A histidine set between a glutamate and an aspartate marks one end of a largely helical site on the hydrolase TatD from Pseudomonadota. From this acidic patch, the site runs across a nonpolar surface to an arginine. Variants of an 89-residue minibinder were evaluated there, each against the best design so far, termed the incumbent. All structures and effects on binding were computed, and only experiments could confirm them.

Target sequence: MPVSAPFIDIHCHGSPRDADWLIRSLDMSEIAELPALLRAGNHRYASIGAHPWHIGLQDPEHDWLVQRSLCTGPRVLAVGESGLDKCIATPLQRQTAVFRGQIELAEQLGKPLIVHCVRAHNELIAVKKSAKPTQAWIVHGFSGKPALAEQLLNHGCYLSFGKFLLKPEHPSRLALLHTPPERLFLETDAATQLSISEIYSEAAKILGLDIQTLQRRIVANFQRVFLHD

Starting binder sequence: SATTPEEFIAKLKEIFKDHPFIYENVEPVLVRALRKGRDRAFFNLYIVLEAKADMGDEKIKKGLLELVEIIKKYHKKVRRRNRRLGIPN

Structure prediction before any mutation:
């Protein structure tokens, strides 16, 4: 009997009940969770990043060395979550300096970047254009309109969609329709009471696909972007 | 009493001279943690060593776990010295 394609959660903050493969997002304050995560199963992966919400709490040079050393591990699939957030007090210039360090780390390690972006998409695109990265950038938790999705996609980004797909008439539902199948990921983020399969079901409904076809598309994307298959 | 970071680094290199790969795999983060001498730096170092041990072959795992135990003993001496001198851990 053929094995069903997995449910994949590329960005989570917990143990999703029905994800077959997951990337657990770890900020530098959470790296103590990594050993137990890796021991929990073969398809339990991590990303490690300097999130803009936590800038200035640590020794940046030491933290970068620690992060780099951990991210060489074969089950730490991405640098991130990192990026830009205009809704916090930390000046955007300071956030950008930290984010550029994360971009450099991803480039040195040949690993994708999982990107946080809140009301700073023009600035994100400007940073991407100046850095000229070769590694994939996945803008997680995408919740914008189709025009914004198109802008990010035209600059080479991948998009990951989550809980907002479940909100009737939310603009990200239309943005999903404008997302090429090879650029698409799904996630639960911090919504610990949602299952990833619920998000797949709604995404498949929006796209007019059976769920197994969506699962096959996303596993192919995951293998290409995170596992280099 | 606790040795200086430089003296301890030299001791570690001597201990692992016949297996330099174990020390060299972690040297930048190790040296930085020893020089900082703060609990957070040691804690982060233990996380790195434990994760790398879990991802290594049996020889690498054994060597890194041995390194962790050696550093923990040094860390205790640093904590005792800091308390005696009124330096925060």
């Amino acid at each position: 009997m053929p094995v069903s394609a997995p449910f994949i959660d590329i960005h989570c903050h917990g143990s999703p009940r029905d994800a077959d493969w997951l990337i657990r997002s770890l900020d530098m304050s959470e790296i103590a969770e990594l050993p137990a995560l890796l021991r929990a199963g073969n398809h339990r992966y991590a990303s490690i990043g300097a999130h803009p919400w936590h800038i200035g709490l640590q020794d940046p040079e030491h933290d970068w060395l620690v992060q780099r050393s951990l991210c060489t591990g074969p089950r730490v699939l991405a640098v991130g979550e990192s990026g830009l957030d205009k809704c916090i007090a930390t000046p955007l210039q300071r956030q950008t300096a930290v984010f550029r360090g994360q971009i450099e780390l991803a480039e040195q390690l040949g690993k994708p970047l999982i990107v946080h972006c809140v009301r700073a998409h023009n600035e994100l695109i400007a940073v991407k254009k100046s850095a000229k990265p070769t590694q994939a950038w996945i803008v997680h938790g995408f919740s914008g309109k189709p025009a914004l999705a198109e802008q990010l996609l035209n600059h080479g980004c991948y998009l990951s969609f989550g809980k907002f797909l479940l909100k009737p008439e939310h603009p990200s539902r239309l943005a999903l329709l404008h997302t090429p199948p090879e650029r698409l990921f799904l996630e639960t983020d911090a919504a610990t009471q949602l299952s990833i399969s619920e998000i797949y079901s709604e995404a498949a409904k929006i796209l007019g696909l059976d769920i197994q076809t969506l699962q096959r598309r996303i596993v192919a994307n995951f293998q290409r972007v995170f596992l280099h298959d | 009493s606790a040795t200086t970071p430089e003296e301890f680094i030299a001791k570690l290199k001597e201990i692992f001279k016949d297996h330099p790969f174990i020390y060299e795999n972690v040297e930048p983060v190790l040296v930085r943690a020893l020089r900082k001498g703060r609990d957070r730096a040691f804690f982060n170092l233990y996380i790195v060593l434990e994760a790398k041990a879990d991802m290594g072959d049996e020889k690498i795992k054994k060597g890194l776990l041995e390194l962790v135990e050696i550093i923990k003993k040094y860390h205790k001496k640093v904590r005792r010295r800091n308390r005696r001198l009124g330096i925060p851990n």

The starting model engaged the target through binder helices 2 and 3. At the acidic patch, binder Arg32 formed salt bridges with target Asp59 and Glu61, Lys36 with Asp59, and Arg40 with Asp63. Binder Val29, Ile47, Val48, Ala51 and Met55 covered the nonpolar surface, while binder Glu50 and Asp54 paired with target Arg39.

Design 1, A33H+A51E+K52S, was predicted to be deleterious. In the incumbent, binder Ala51 rested on target Leu34, and binder Lys52 hydrogen-bonded to target Thr72 and the Ser69 backbone; binder Ala33 had no persistent contact. The variant could not be placed reliably on the target. A carboxylate beside a leucine, or a serine too short to replace lysine, could have been responsible.

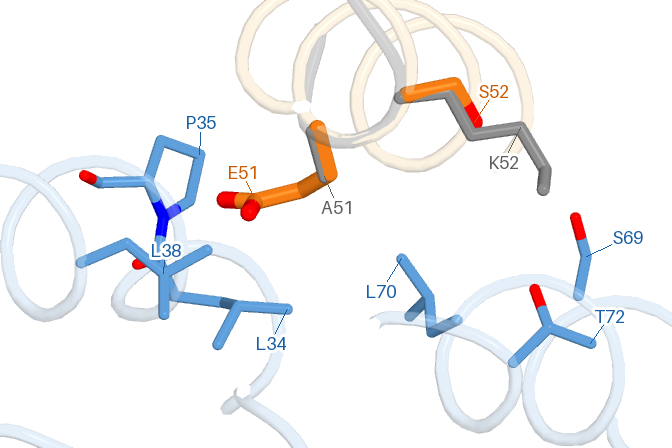
A51E and K52S overlaid on the incumbent pose near target Leu34, Ser69 and Thr72, with old side chains gray, new ones orange and target residues blue. In every panel, a dashed line is a polar contact in that particular model; a bond that most other predictions lack is treated as absent in the text.

Predicted affinity decreased in design 2, R32Y. Besides forming its salt bridges, Arg32 in binder helix 2 had lain against target Glu61, His62 and Leu65. Tyrosine removed a positive charge facing the acidic patch, a plausible cost in this background, but the pose was too uncertain to show what the ring did instead.

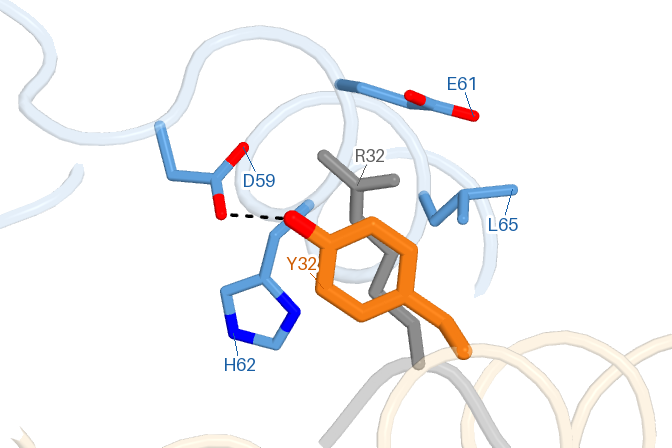
R32Y with target Asp59, Glu61, His62 and Leu65.

Design 3 combined K36H+I47M+M55N and lowered predicted affinity. Binder Lys36 had paired with target Asp59, Ile47 had contacted target Ile31 and Ala32, and Met55 had reached target Leu38, Gly73 and Pro74. No dependable binding mode emerged, so the effects of removing a charge, reshaping a hydrophobic side chain and introducing a polar amide could not be separated.

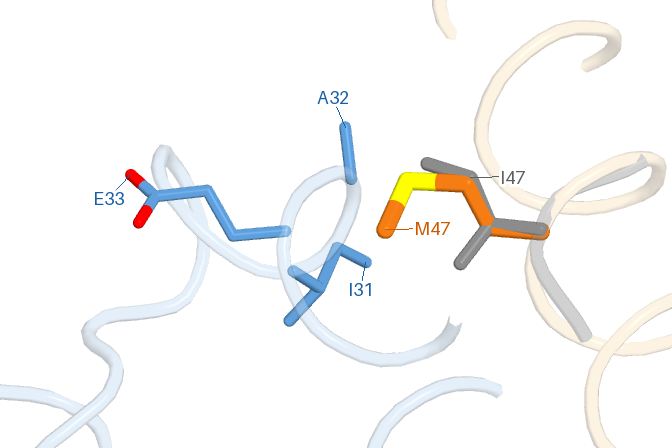
I47M overlaid on the incumbent pose beside target Ile31, Ala32 and Glu33.

In design 4, I47L was predicted to be deleterious. Leucine kept the size and hydrophobicity of this helix 3 residue but moved its branch point, and the complex was no longer well defined. The fit against target Ile31 and Ala32 may therefore have depended on the particular shape of isoleucine.

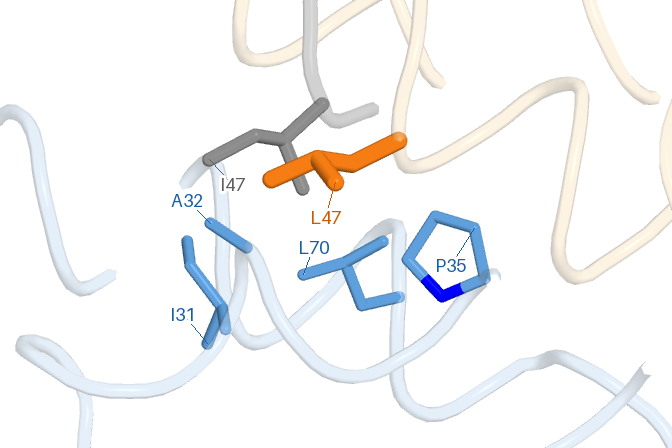
I47L with target Ile31, Ala32, Pro35 and Leu70.

The M55R mutation of design 5 decreased predicted affinity. Binder Met55 had lain against target Leu38 and the loop residues Gly73 and Pro74. Although the new arrangement was unresolved, that largely nonpolar surface probably offered little compensation for stripping water from a charged guanidinium group.

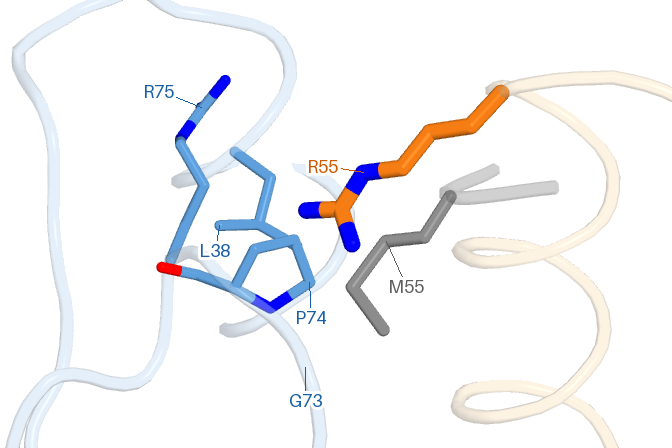
M55R overlaid on the incumbent pose near target Leu38, Gly73, Pro74 and Arg75.

For design 6, A33K+R40N+K52Q, the predicted effect was deleterious. Binder Arg40 had hydrogen-bonded to target Gln58 as well as pairing with Asp63, and binder Lys52 had engaged target Ser69 and Thr72. Shorter, neutral amides might not have sustained these interactions, while binder position 33 had no stable contact to lose. Without a trustworthy pose, the cause remained open.

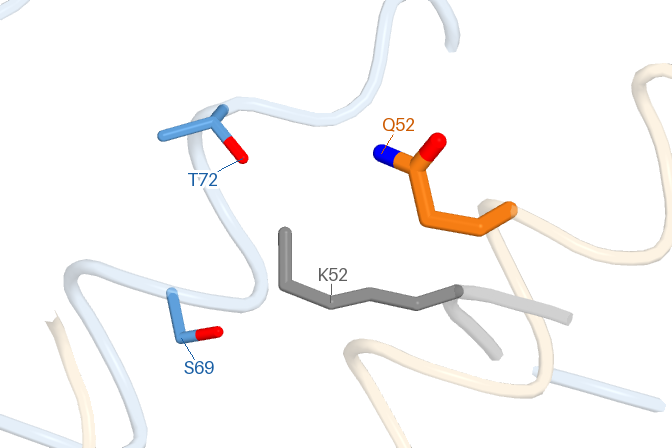
K52Q overlaid on the incumbent pose beside target Ser69 and Thr72.

Design 7 carried E50V, and predicted affinity decreased. Glu50 in binder helix 3 had leaned on target Pro35 while forming a salt bridge with Arg39. Valine could not supply that charge pairing, which may explain the result, although its own contacts could not be established.

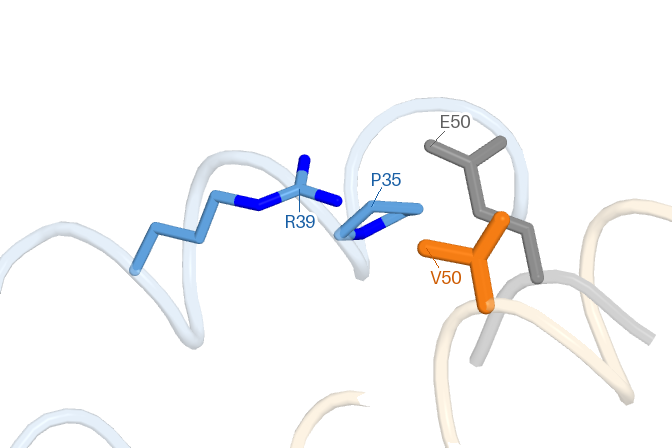
E50V with target Pro35 and Arg39.

Design 8, V29M, was predicted to be deleterious. Val29 in binder helix 2 had sat against target Val66. A longer, more flexible methionine may have been hard to accommodate between the helices, but the model was too uncertain to demonstrate crowding.

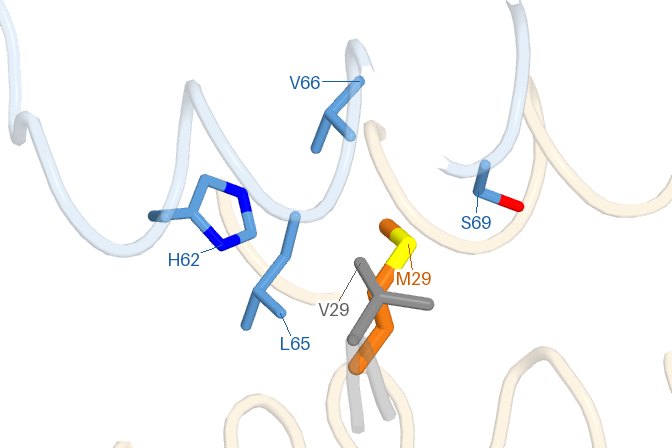
V29M among target His62, Leu65, Val66 and Ser69.

With E50F in design 9, predicted affinity decreased. An aromatic ring can in principle stack on a proline such as target Pro35, yet no credible placement was obtained. Like valine, phenylalanine removed the charge facing target Arg39, suggesting that this pairing mattered in the starting binder, which remained the incumbent.

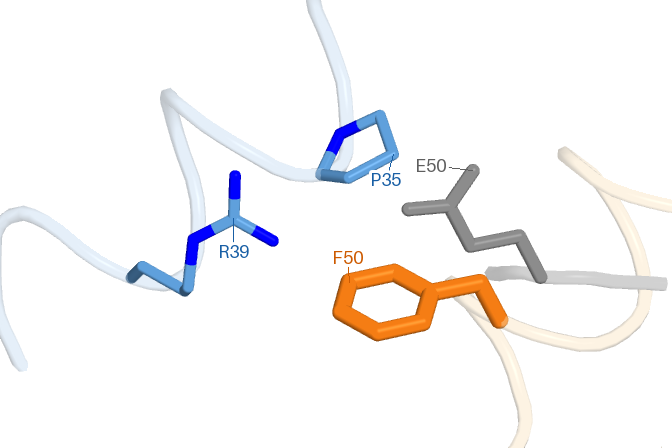
E50F with target Pro35 and Arg39.

Design 10, R32Y+A41P+D54E, was predicted to be strongly beneficial and became the incumbent. Binder Tyr32 replaced the arginine salt bridges with a hydrogen bond to target Asp59 and still lay against Glu61, His62 and Leu65. Binder Pro41 settled against target His62, which alanine had only grazed. Binder Glu54, a methylene longer than aspartate, kept the salt bridge to target Arg39 and added packing against Leu38 and Arg39. Elsewhere, binder Lys36 lost its pairing with target Asp59.

Because R32Y alone had been predicted to be deleterious, the gain apparently required A41P, D54E or both. Closer packing at either end of the site was a plausible explanation, but no single mutation could be credited.

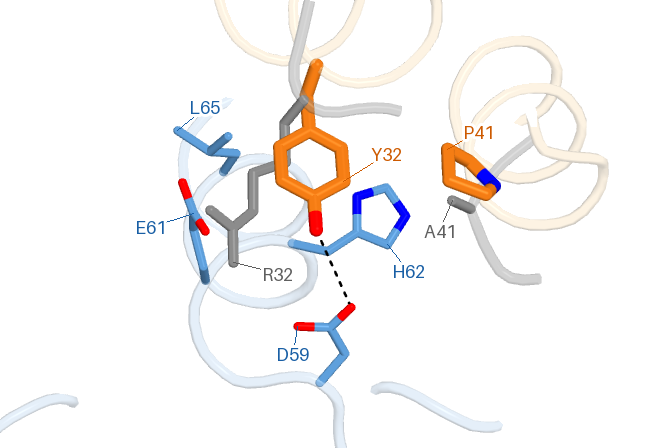
R32Y and A41P with target Asp59, Glu61, His62 and Leu65.

Design 11 introduced Y32T+N44Q+E50I into this background, and predicted affinity decreased sharply. Binder Thr32 retained none of the tyrosine contacts. Binder Gln44 kept the asparagine's hydrogen bond to target His62 and also reached Asp63 and Val66, while binder Ile50 stayed on target Pro35. In helix 2 of the binder, Val29 moved from target Leu65 and Val66 to His62, and Asn25 lost a backbone hydrogen bond to target Ser69. Removing the ring may have unseated this helix, although that mutation was not tested alone.

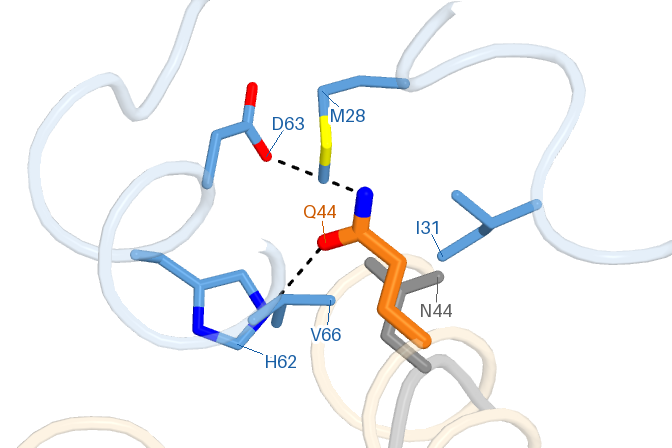
N44Q with target Met28, Ile31, His62, Asp63 and Val66.

In design 12, E50L was predicted to be neutral and was not retained. Binder Leu50 contacted target Pro35 as glutamate had. In this incumbent, Glu50 no longer formed a salt bridge with target Arg39, whereas binder Glu54 did. That difference could explain why losing the charge was tolerated here, though leucine might also have fitted better than valine or phenylalanine.

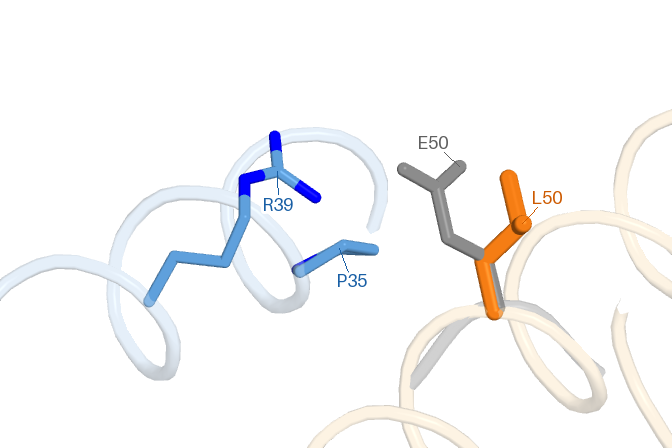
E50L with target Pro35 and Arg39.

Design 13, V48L+E50L+E54F, was predicted to be strongly deleterious. Binder Val48 had contacted target Leu70, Glu50 target Pro35, and Glu54 target Leu38 and Arg39; the variant had no well-supported orientation. Since E50L alone was neutral, likelier causes were the added bulk at binder position 48 or the loss of Glu54, which left neither nearby carboxylate available to target Arg39.

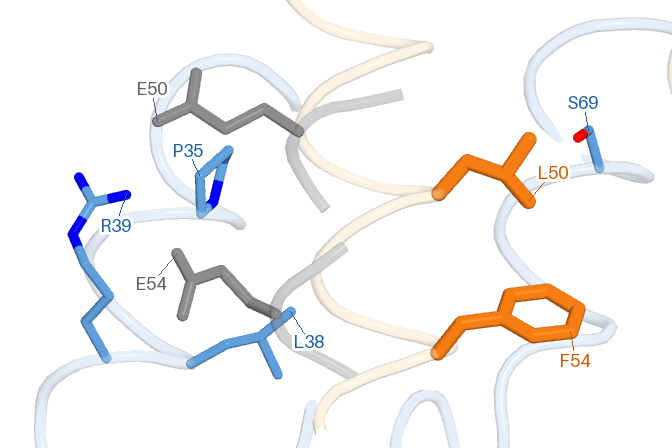
E54F and E50L overlaid on the incumbent pose near target Pro35, Leu38 and Arg39.

The K52H mutation of design 14 increased predicted affinity and was carried forward. Binder His52 preserved the hydrogen bond to the target Ser69 backbone but gave up the lysine's packing against Ser69 and its bond to Thr72. Binder Phe21 gained contact with target Leu109, while binder Asn25 lost its backbone hydrogen bond to target Ser69. A more compact side chain may have let helix 2 settle differently, but the contacts did not clearly explain the gain.

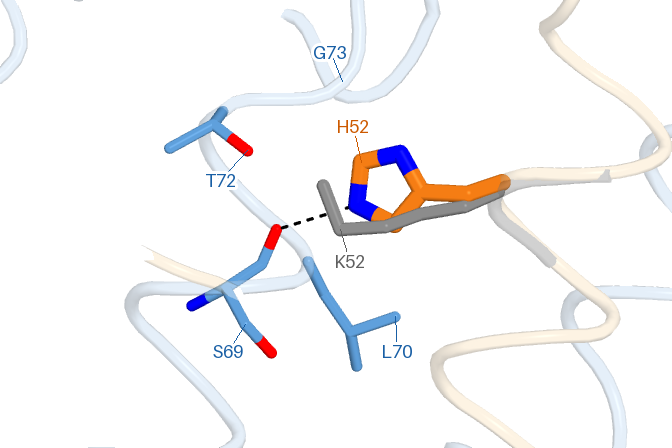
K52H with target Ser69, Leu70, Thr72 and Gly73.

Design 15, Y32F+R40K+N44D, was predicted to be deleterious relative to the new incumbent. Binder Phe32 stayed against target His62 and Leu65 but lacked the hydroxyl that had bonded to Asp59. Binder Lys40 only brushed target Asp63, losing the arginine's salt bridge and its hold on target Gln58. Binder Asp44 still hydrogen-bonded to target His62 but brought a negative charge close to Asp63. Each mutation could thus have weakened the match to the acidic patch. Elsewhere, hydrogen bonds to target Ser69 were gained, and packing against target Arg68 and Leu109 was lost.

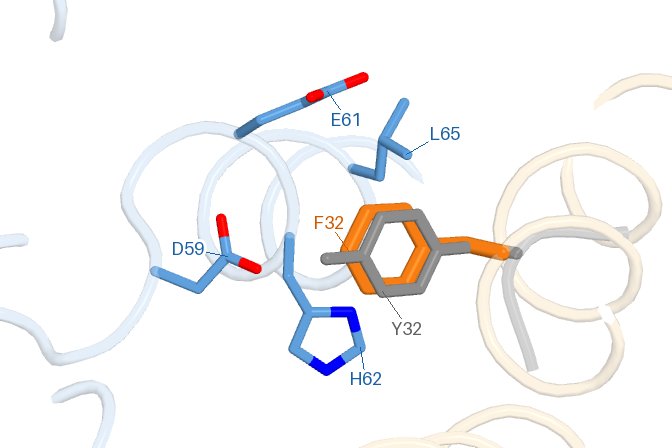
Y32F with target Asp59, Glu61, His62 and Leu65.

Predicted affinity was essentially unchanged by R35K in design 16, and the incumbent was kept. Neither arginine nor lysine at this position in binder helix 2 made a lasting contact with the target, consistent with a charge-preserving exchange outside the interface.

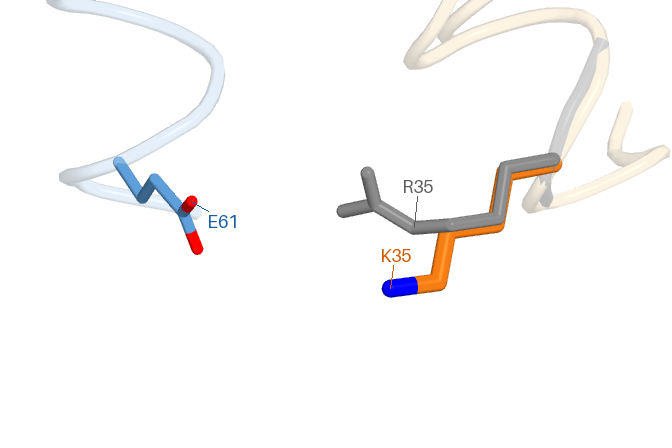
R35K with target Glu61.

Design 17, V26L+I47V+A51L, produced a large decrease in predicted affinity. Binder Leu26, like valine, scarcely reached target Ser69. The smaller binder Val47 kept target Ala32 but lost Ile31, whereas the larger binder Leu51 touched target Leu70 as well as Leu34. Binder Pro41 gained contact with target His62, but binder Phe21, Glu50 and Glu54 lost their packing against target Thr72, Pro35 and Leu38, respectively. Extra bulk at position 51 may have propped the surfaces apart, although the shortening at position 47 could also have contributed.

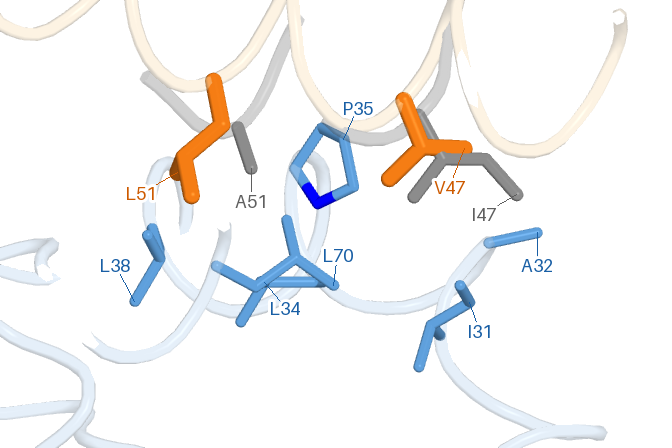
I47V and A51L with target Ile31, Ala32, Leu34, Pro35, Leu38 and Leu70.

Design 14 was the best overall. It differed from the starting binder by R32Y+A41P+K52H+D54E, had much higher predicted affinity and formed a confidently modelled interface.

Final binder sequence: SATTPEEFIAKLKEIFKDHPFIYENVEPVLVYALRKGRDRPFFNLYIVLEAHAEMGDEKIKKGLLELVEIIKKYHKKVRRRNRRLGIPN

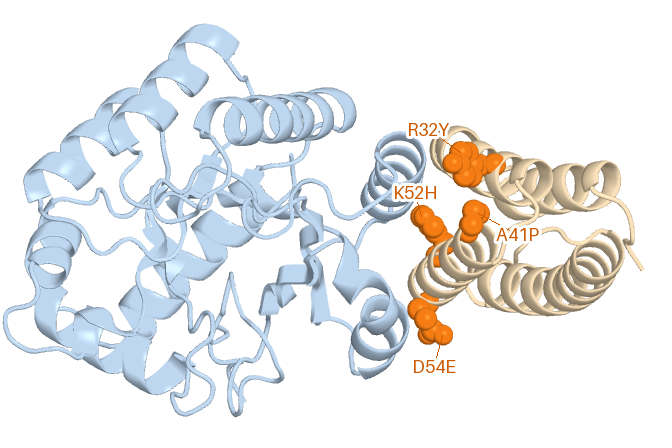
The final complex, with the target pale blue, the binder pale orange and the side chains that differ from the start shown as orange spheres.

Taken together, the predictions favored a binder with closely fitted nonpolar side chains between polar anchors. At the acidic patch, the preferred binder residues were Tyr32, with its ring on target His62 and Leu65 and its hydrogen bond to Asp59; Arg40, reaching target Gln58 and Asp63; and the uncharged Asn44, bonded to target His62. At the other end, binder Glu54 offered both charge pairing with target Arg39 and packing against Leu38. Tyr32, Pro41 and Glu54 were supported only as a set, whereas His52, bonded to the target Ser69 backbone, was favored as a single mutation on that background. Binder Phe21 and Asn25 extended the interface to target Leu109, Thr72 and Arg68 but were never varied.

Across the nonpolar surface, the predictions favored keeping binder Val29 against target Leu65 and Val66, Ile47 against Ile31 and Ala32, Val48 against Leu70, the small Ala51 against Leu34, and Met55 against Leu38 and the loop from Gly73 to Val76. Binder position 35 tolerated lysine, and position 50 tolerated leucine in a background containing Glu54. Although much of the evidence came from combined mutations, the predictions argued against enlarging, reshaping or charging the central nonpolar residues, placing a carboxylate near target Asp63, or leaving target Arg39 without an acidic partner.